The target was a bacterial cytidine deaminase: METKELINIALKARENAHAPYSNFKVGAAILCSSGKVYTGSNVESSSYGLTICAERVALVKALSEGETDFESIAVVSTPGASPCGACRQLLWDYTKDIPVYLSDLKMNFVERKLSVLLPYPFDNSQLISTNER

The starting antibody Fv, with VH and VL each numbered sequentially, was: VH: EVQLVQSGAEVKKPGSSVKVSCKASGYTFRNGYISWVRQAPGQGLEWMGEINPPYGITYYAQKFQGRVTITADESTSTAYMELSSLRSEDTAVYYCARVRLNPRSGLLYWGQGTLVTVSS VL: NFMLTQPHSVSESPGKTVTISCTRSSGGIGYLYVQWYQQRPGSAPTTVIYRDSRRLSGVPDRFSGSIDSSSNSASLTISGLKTEDEADYYCQSGEYTTNTRVFGGGTKLTVL

Predicted starting complex, target first:
């Protein structure tokens, strides 16, 4: 599958995001070794523990359908933001190390290894951006 | 079992062309790329190019641009590599290999190789 | 355009550990995955490591791959060397802007 094809699927999935509290809409598409693609979009709740990121929705859909091996994931948001820490950990637990494509709405993207997206313990500059959208 | 079975050895004259086939089995042919690699006698591996079979999209190493043509036939699960304007330095073993759906995963399953000898 | 540089040969005794390096000449080694292939004399290559550190099914766990961004290199490490490990080893990485692949020059491993 061409990289831009997967990104475009994630871009379309973003239209189903439910982000009433942050207005931060994210779409995701995970490519499985079977050739199937599963999509997700973020769903926010007023209860903090119930909010689900797009990447998590895509992954758990694939897992619940019996998928066990993964090729890559695309994540689309206005700035092309990285997955949150919880999503990175869950992806690692079930995909180990796969390519992650981080794209804006205009298909400008970067490729990162999932292993590279793990946070460094002492770089607080990455945490400052949570107040900027 | 993933298998890639290549056509037999060939002897060619300089200036001619060769077309090597690679028949895939044991997986859904459209679910992966087919890559082509050659190895001259006593030399290392050299990447030539690859194809994404569902779309016919090809990628070529610059060294072979204009001389190599890679094609695929989904109905027979077969990829082809054609090298034109052969020279003696094109004497090599030519391998096909399966790449997974994401091309970043590398060449995971290899054909047996096809010896092409270019002699005057 | 980039090159992958490997030592021409390495040797070590059975039961010992060897490390084969693969250094990228330009661009970061960490941007694209590195693969490792084994080729015994007279045989087709087989895949040992893909996506930097994953073993292909059936590859012994004494084979491992790693990335060192500070030296811009990848390494294949083989512990508990056996005589059957005597082969040529190739690293491979890519250039995603052109969707091309580049092999290292290969390393002949001799087990003495």

All structures and binding outcomes here were computed predictions, not measurements.

The first step put methionine in place of VL Arg51, in CDR-L2, and the modelled interface improved. The arginine had formed a salt bridge with target Glu71 and hydrogen bonds to the backbone of target Phe70 and Glu71. Methionine only grazed target Asp97, Ile98 and Pro99. Nearby, VH Asn102 traded hydrogen bonds to target Ser72 and Tyr101 for packing against target Pro99, and VL Tyr33 stopped packing against target Ile98. With so many contacts lost, the gain had no obvious explanation. This variant became the incumbent, the design to beat.

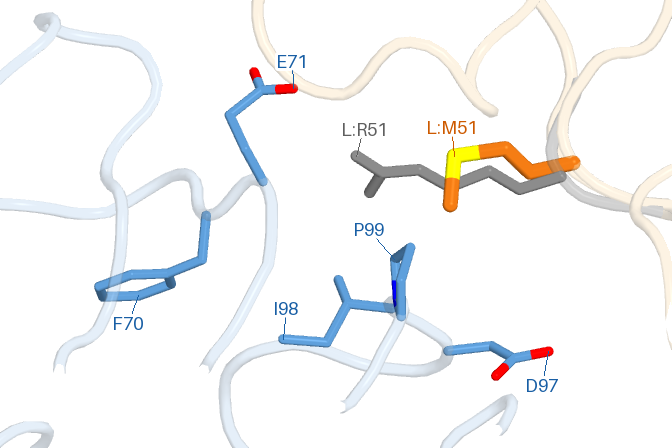
Methionine (orange) in place of VL Arg51 (gray), with target Phe70, Glu71, Asp97, Ile98 and Pro99 in blue. Here and below, any dashes link polar atoms that lie close in one sampled model; the description keeps to bonds found in a majority of the models.

Proline in place of VH Leu101, in CDR-H3, left predicted binding about the same. Both residues made a backbone-to-backbone hydrogen bond with target Met1 and rested against target Glu71. Only leucine also packed against target Leu31 and Ser33. Either those contacts mattered little, or proline made up for them by stiffening the loop. The incumbent stayed.

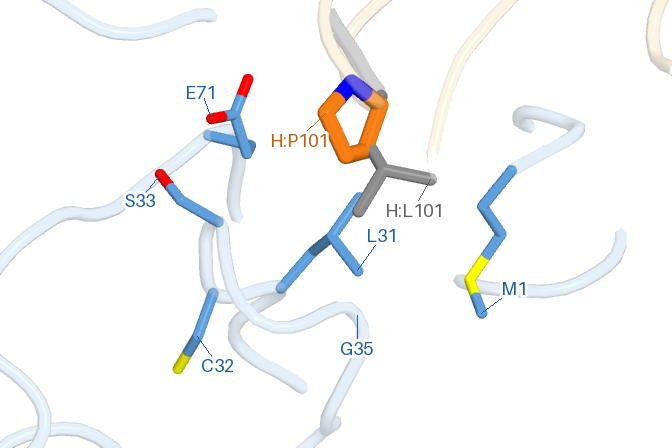
Proline in place of VH Leu101, near target Met1, Leu31, Ser33 and Glu71.

The next step combined lysine in place of VH Pro54 with proline in place of VH Leu101, and the modelled interaction got stronger. VH Pro54, in CDR-H2, had made no consistent target contact, whereas the long, positive lysine formed a salt bridge with Glu5 on a target helix. VH Pro101 behaved as before. Since it had been neutral alone, the lysine probably supplied the gain. Both mutations were carried forward.

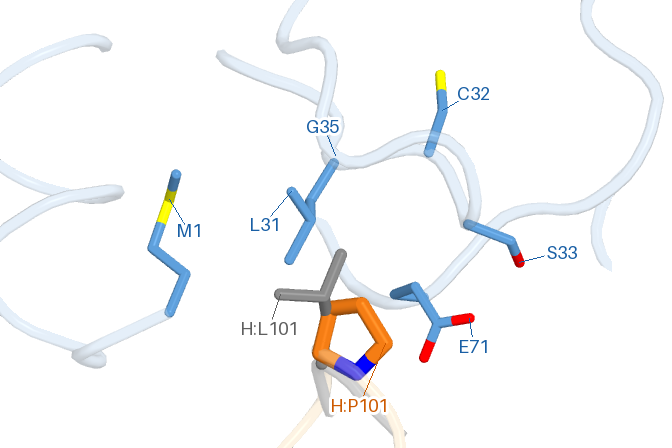
Proline in place of VH Leu101 in the double mutant, with target Met1, Leu31, Ser33 and Glu71.

Histidine in place of VL Tyr33, in CDR-L1, was predicted to impair binding severely. The tyrosine had lain against target Asp97, Pro99 and Lys113 while hydrogen bonding to target Asp97 and the Ile98 backbone. The variant could not be placed reliably on the target, so its contacts were unknown. A smaller, more polar ring may have covered that patch poorly. Tyrosine was retained.

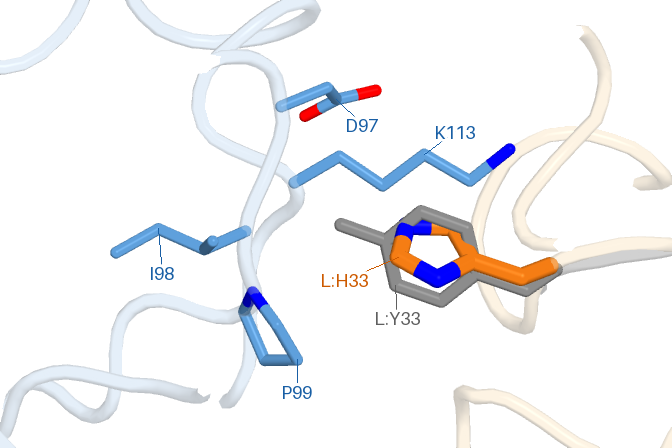
Histidine in place of VL Tyr33, overlaid on the incumbent's pose beside target Asp97, Ile98, Pro99 and Lys113.

With phenylalanine in place of VH Pro101, the modelled interface deteriorated sharply. The backbone bond to target Met1 survived, but the side chain left target Glu71 and lay against target Leu31, Ser33, Ser34 and Gly35. Meanwhile VH Asn31 lost its hydrogen bond to the target Ser34 backbone, and VH Arg100 lost both its salt bridge to target Asp69 and its packing against Glu71. The bulky ring seemed to make room for itself at its neighbours' expense, and it was dropped.

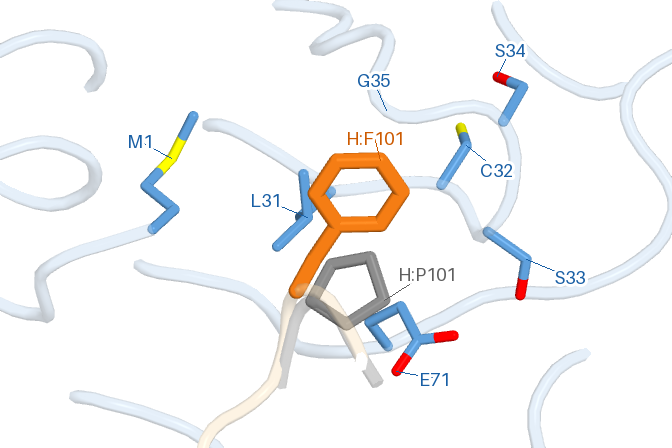
Phenylalanine in place of VH Pro101, with target Met1, Leu31 through Gly35, and Glu71.

Isoleucine in place of VH Arg100 made the modelled interaction much weaker. This CDR-H3 arginine had bridged two target carboxylates, Asp69 and Glu71, and hydrogen bonded to target Ser33. No dependable pose emerged for the variant, but a short hydrocarbon side chain could offer neither charge nor hydrogen bonds to that acidic patch, which was the likely problem. The incumbent stood.

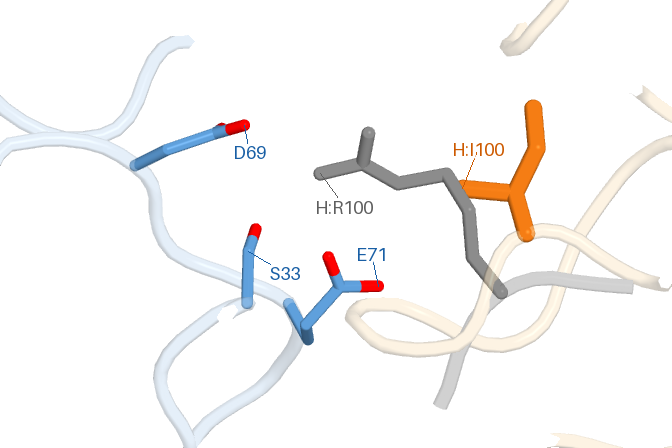
Isoleucine in place of VH Arg100, laid onto the incumbent's pose near target Ser33, Asp69 and Glu71.

Glutamine in place of VL Arg54, in CDR-L2, made little difference to the modelled interface. Arginine's hydrogen bonds to the backbone of target Thr95 and Asp97 gave way to packing against target Lys96, and VL Tyr33 switched its hydrogen bond from the side chain of target Asp97 to the backbone. This target loop apparently accepted either arrangement. The mutation was not kept.

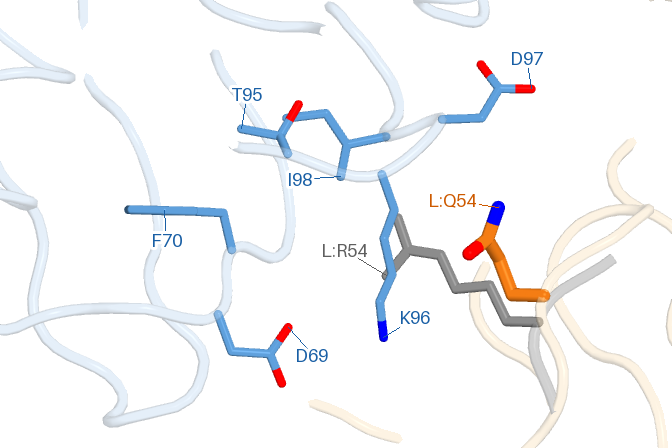
Glutamine in place of VL Arg54, beside target Thr95, Lys96, Asp97 and Ile98.

Methionine in place of VH Arg104, together with lysine in place of VL Tyr33, was predicted to impair binding greatly. The CDR-H3 arginine had packed against target Pro99 and Glu111 and formed a salt bridge with the latter, which neutral methionine could not do. Lysine removed the aromatic ring and may have brought a positive charge close to target Lys113. The pose was uncertain and the damage could not be apportioned between the mutations, so neither took the blame alone. Both were discarded.

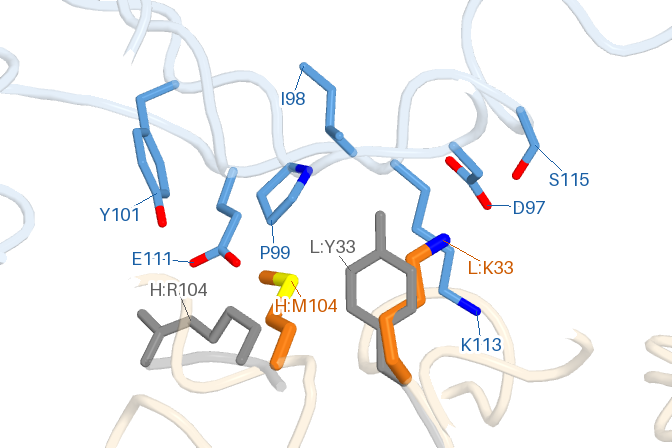
Lysine in place of VL Tyr33 and methionine in place of VH Arg104, overlaid on the incumbent's pose with target Asp97, Pro99, Glu111 and Lys113.

Another step paired phenylalanine in place of VH Tyr33 with arginine in place of VH Tyr55, and the modelled interaction became far weaker. Both tyrosines had held the target's N-terminal end. VH Tyr33, in CDR-H1, had hydrogen bonded to target Glu2 and the Met1 backbone, while VH Tyr55, in CDR-H2, had bonded to and packed against target Glu5. Phenylalanine lacked the hydroxyl, and arginine, despite a suitable charge, had a different shape. Without a trustworthy pose or single mutants, either could have been responsible. Neither was adopted.

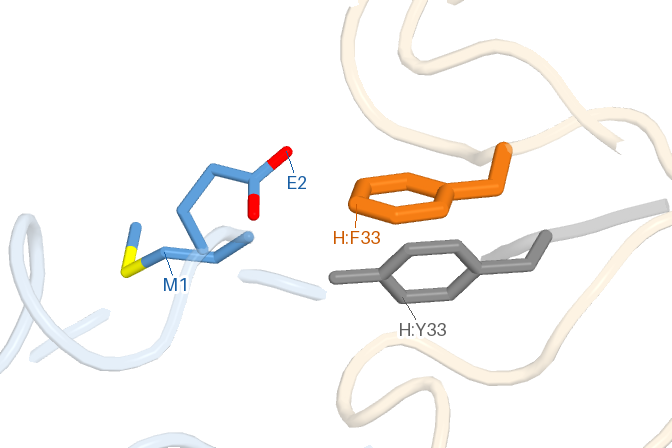
Phenylalanine in place of VH Tyr33, with target Met1 and Glu2.

With glutamate in place of VL Tyr31, in CDR-L1, the modelled interaction became far stronger. Old and new side chains alike only brushed target Lys113, and elsewhere VH Arg104 lost its packing against target Glu111 while keeping the salt bridge. The contacts therefore did not explain the result. Longer-range attraction between the glutamate and target Lys113 was one possibility. This variant became the incumbent.

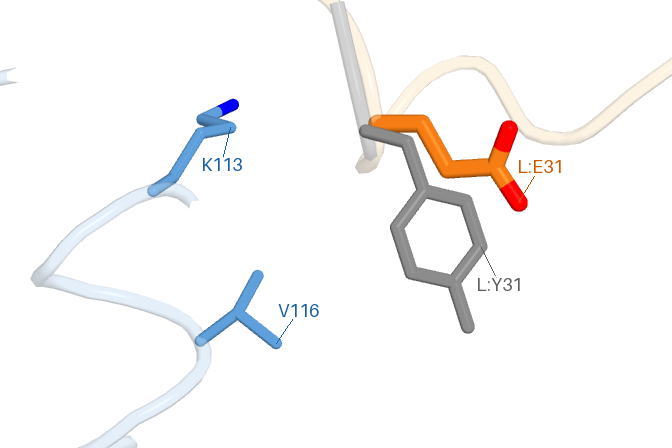
Glutamate in place of VL Tyr31, near target Lys113 and Val116.

The modelled interface deteriorated with tryptophan in place of VH Tyr59, in CDR-H2. Tyrosine had both packed against and hydrogen bonded to target Glu2, and tryptophan kept only the packing. VH Tyr33 also lost its bond to the target Glu2 backbone, and VL Tyr33 its bond to target Asp97. The larger ring was presumably no substitute for a well-placed hydroxyl, and tyrosine stayed.

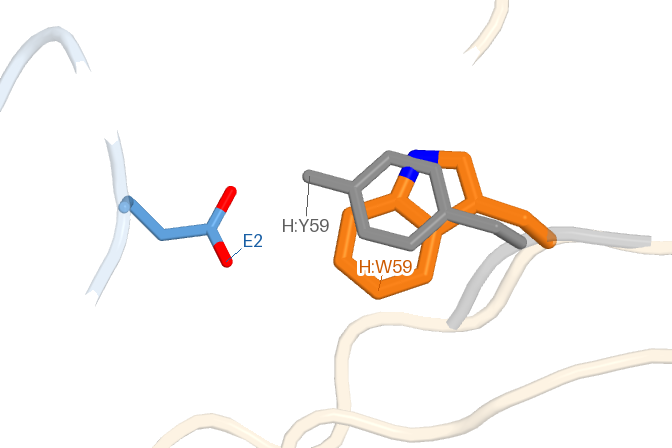
Tryptophan in place of VH Tyr59, beside target Glu2.

Phenylalanine in place of VL Tyr33 left the modelled interaction essentially unchanged. The hydrogen bonds to target Asp97 and Ile98 disappeared, but the ring sat against target Asp97, Ile98, Pro99 and Lys113. Set beside the histidine result, this suggested that the position depended on a hydrophobic six-membered ring much more than on the hydroxyl. The incumbent was retained.

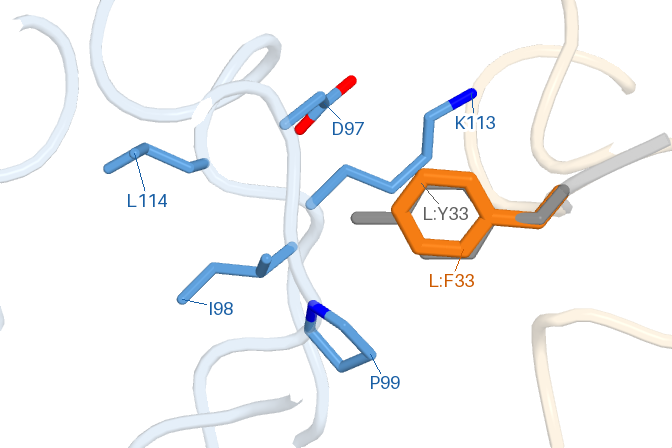
Phenylalanine in place of VL Tyr33, with target Asp97, Ile98, Pro99 and Lys113.

Tyrosine in place of VH Asn102, in CDR-H3, was predicted to impair binding heavily. Asparagine had fitted against target Glu71 and Pro99, making one hydrogen bond from its own backbone to Glu71 and another to that residue's backbone. The variant's placement was unreliable, but the large ring probably could not reproduce such a close polar fit. It was not carried forward.

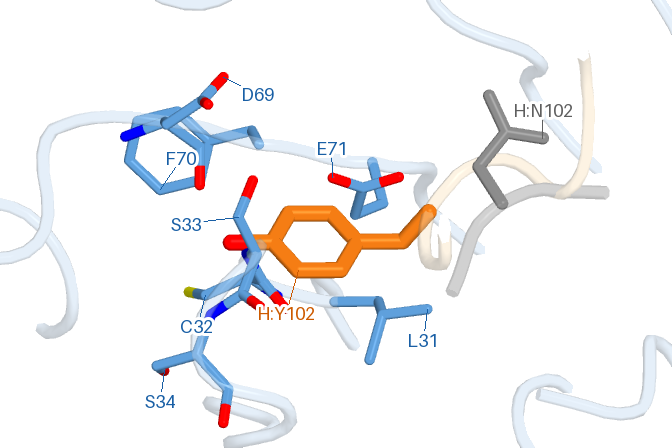
Tyrosine in place of VH Asn102, laid onto the incumbent's pose near target Leu31 through Ser34 and Asp69 through Glu71.

Serine in place of VH Arg104 weakened the modelled interaction. The salt bridge to target Glu111 became a simple hydrogen bond, and packing against target Pro99 was lost. VH Lys54 also lost its salt bridge to target Glu5, while VL Thr97 gained contact with target Phe109. Arginine's reach and charge both seemed useful here, and the incumbent kept it.

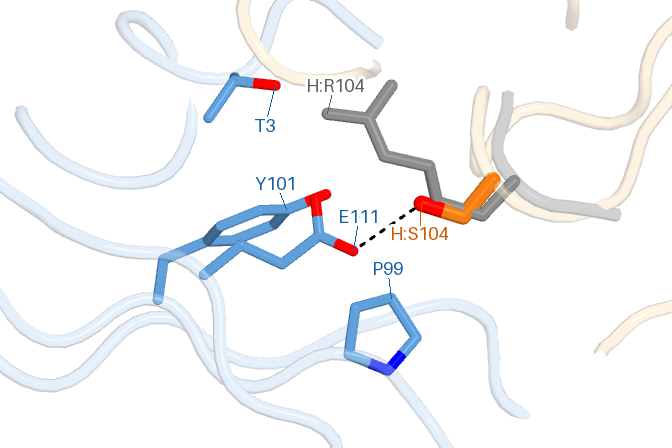
Serine in place of VH Arg104, with target Thr3, Pro99, Tyr101 and Glu111.

The best design overall carried VH Lys54 and Pro101 with VL Glu31 and Met51, and its confidently modelled interface was far better than the starting one: VH: EVQLVQSGAEVKKPGSSVKVSCKASGYTFRNGYISWVRQAPGQGLEWMGEINPKYGITYYAQKFQGRVTITADESTSTAYMELSSLRSEDTAVYYCARVRPNPRSGLLYWGQGTLVTVSS VL: NFMLTQPHSVSESPGKTVTISCTRSSGGIGELYVQWYQQRPGSAPTTVIYMDSRRLSGVPDRFSGSIDSSSNSASLTISGLKTEDEADYYCQSGEYTTNTRVFGGGTKLTVL

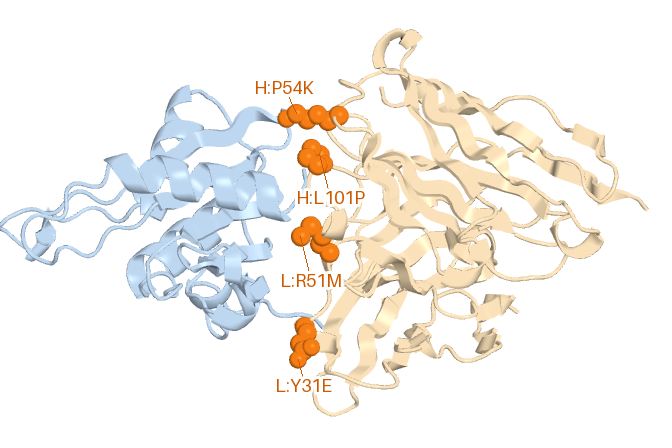
The final complex, with the target in pale blue, the Fv in pale orange and the side chains that differed from the start as orange spheres.

Taken together, the predictions favored meeting the target's acidic residues with long, positive side chains: VH Arg100 at target Asp69 and Glu71, VH Arg104 at target Glu111 and, probably, VH Lys54 at target Glu5. They favored hydrogen-bonding tyrosines around target Met1, Glu2 and Glu5, with direct support for VH Tyr59 and only joint support for VH Tyr33 and Tyr55. The patch around target Pro99 suited tyrosine or phenylalanine at VL 33. Glutamate at VL 31 and methionine at VL 51 were also preferred, for less certain reasons, while VH 101 accepted leucine or proline and VL 54 arginine or glutamine. The predictions argued against bulky aromatics at VH 101 and 102, where proline and the compact asparagine fitted, against histidine at VL 33 or tryptophan at VH 59, and against trading the two contacting CDR-H3 arginines for neutral residues.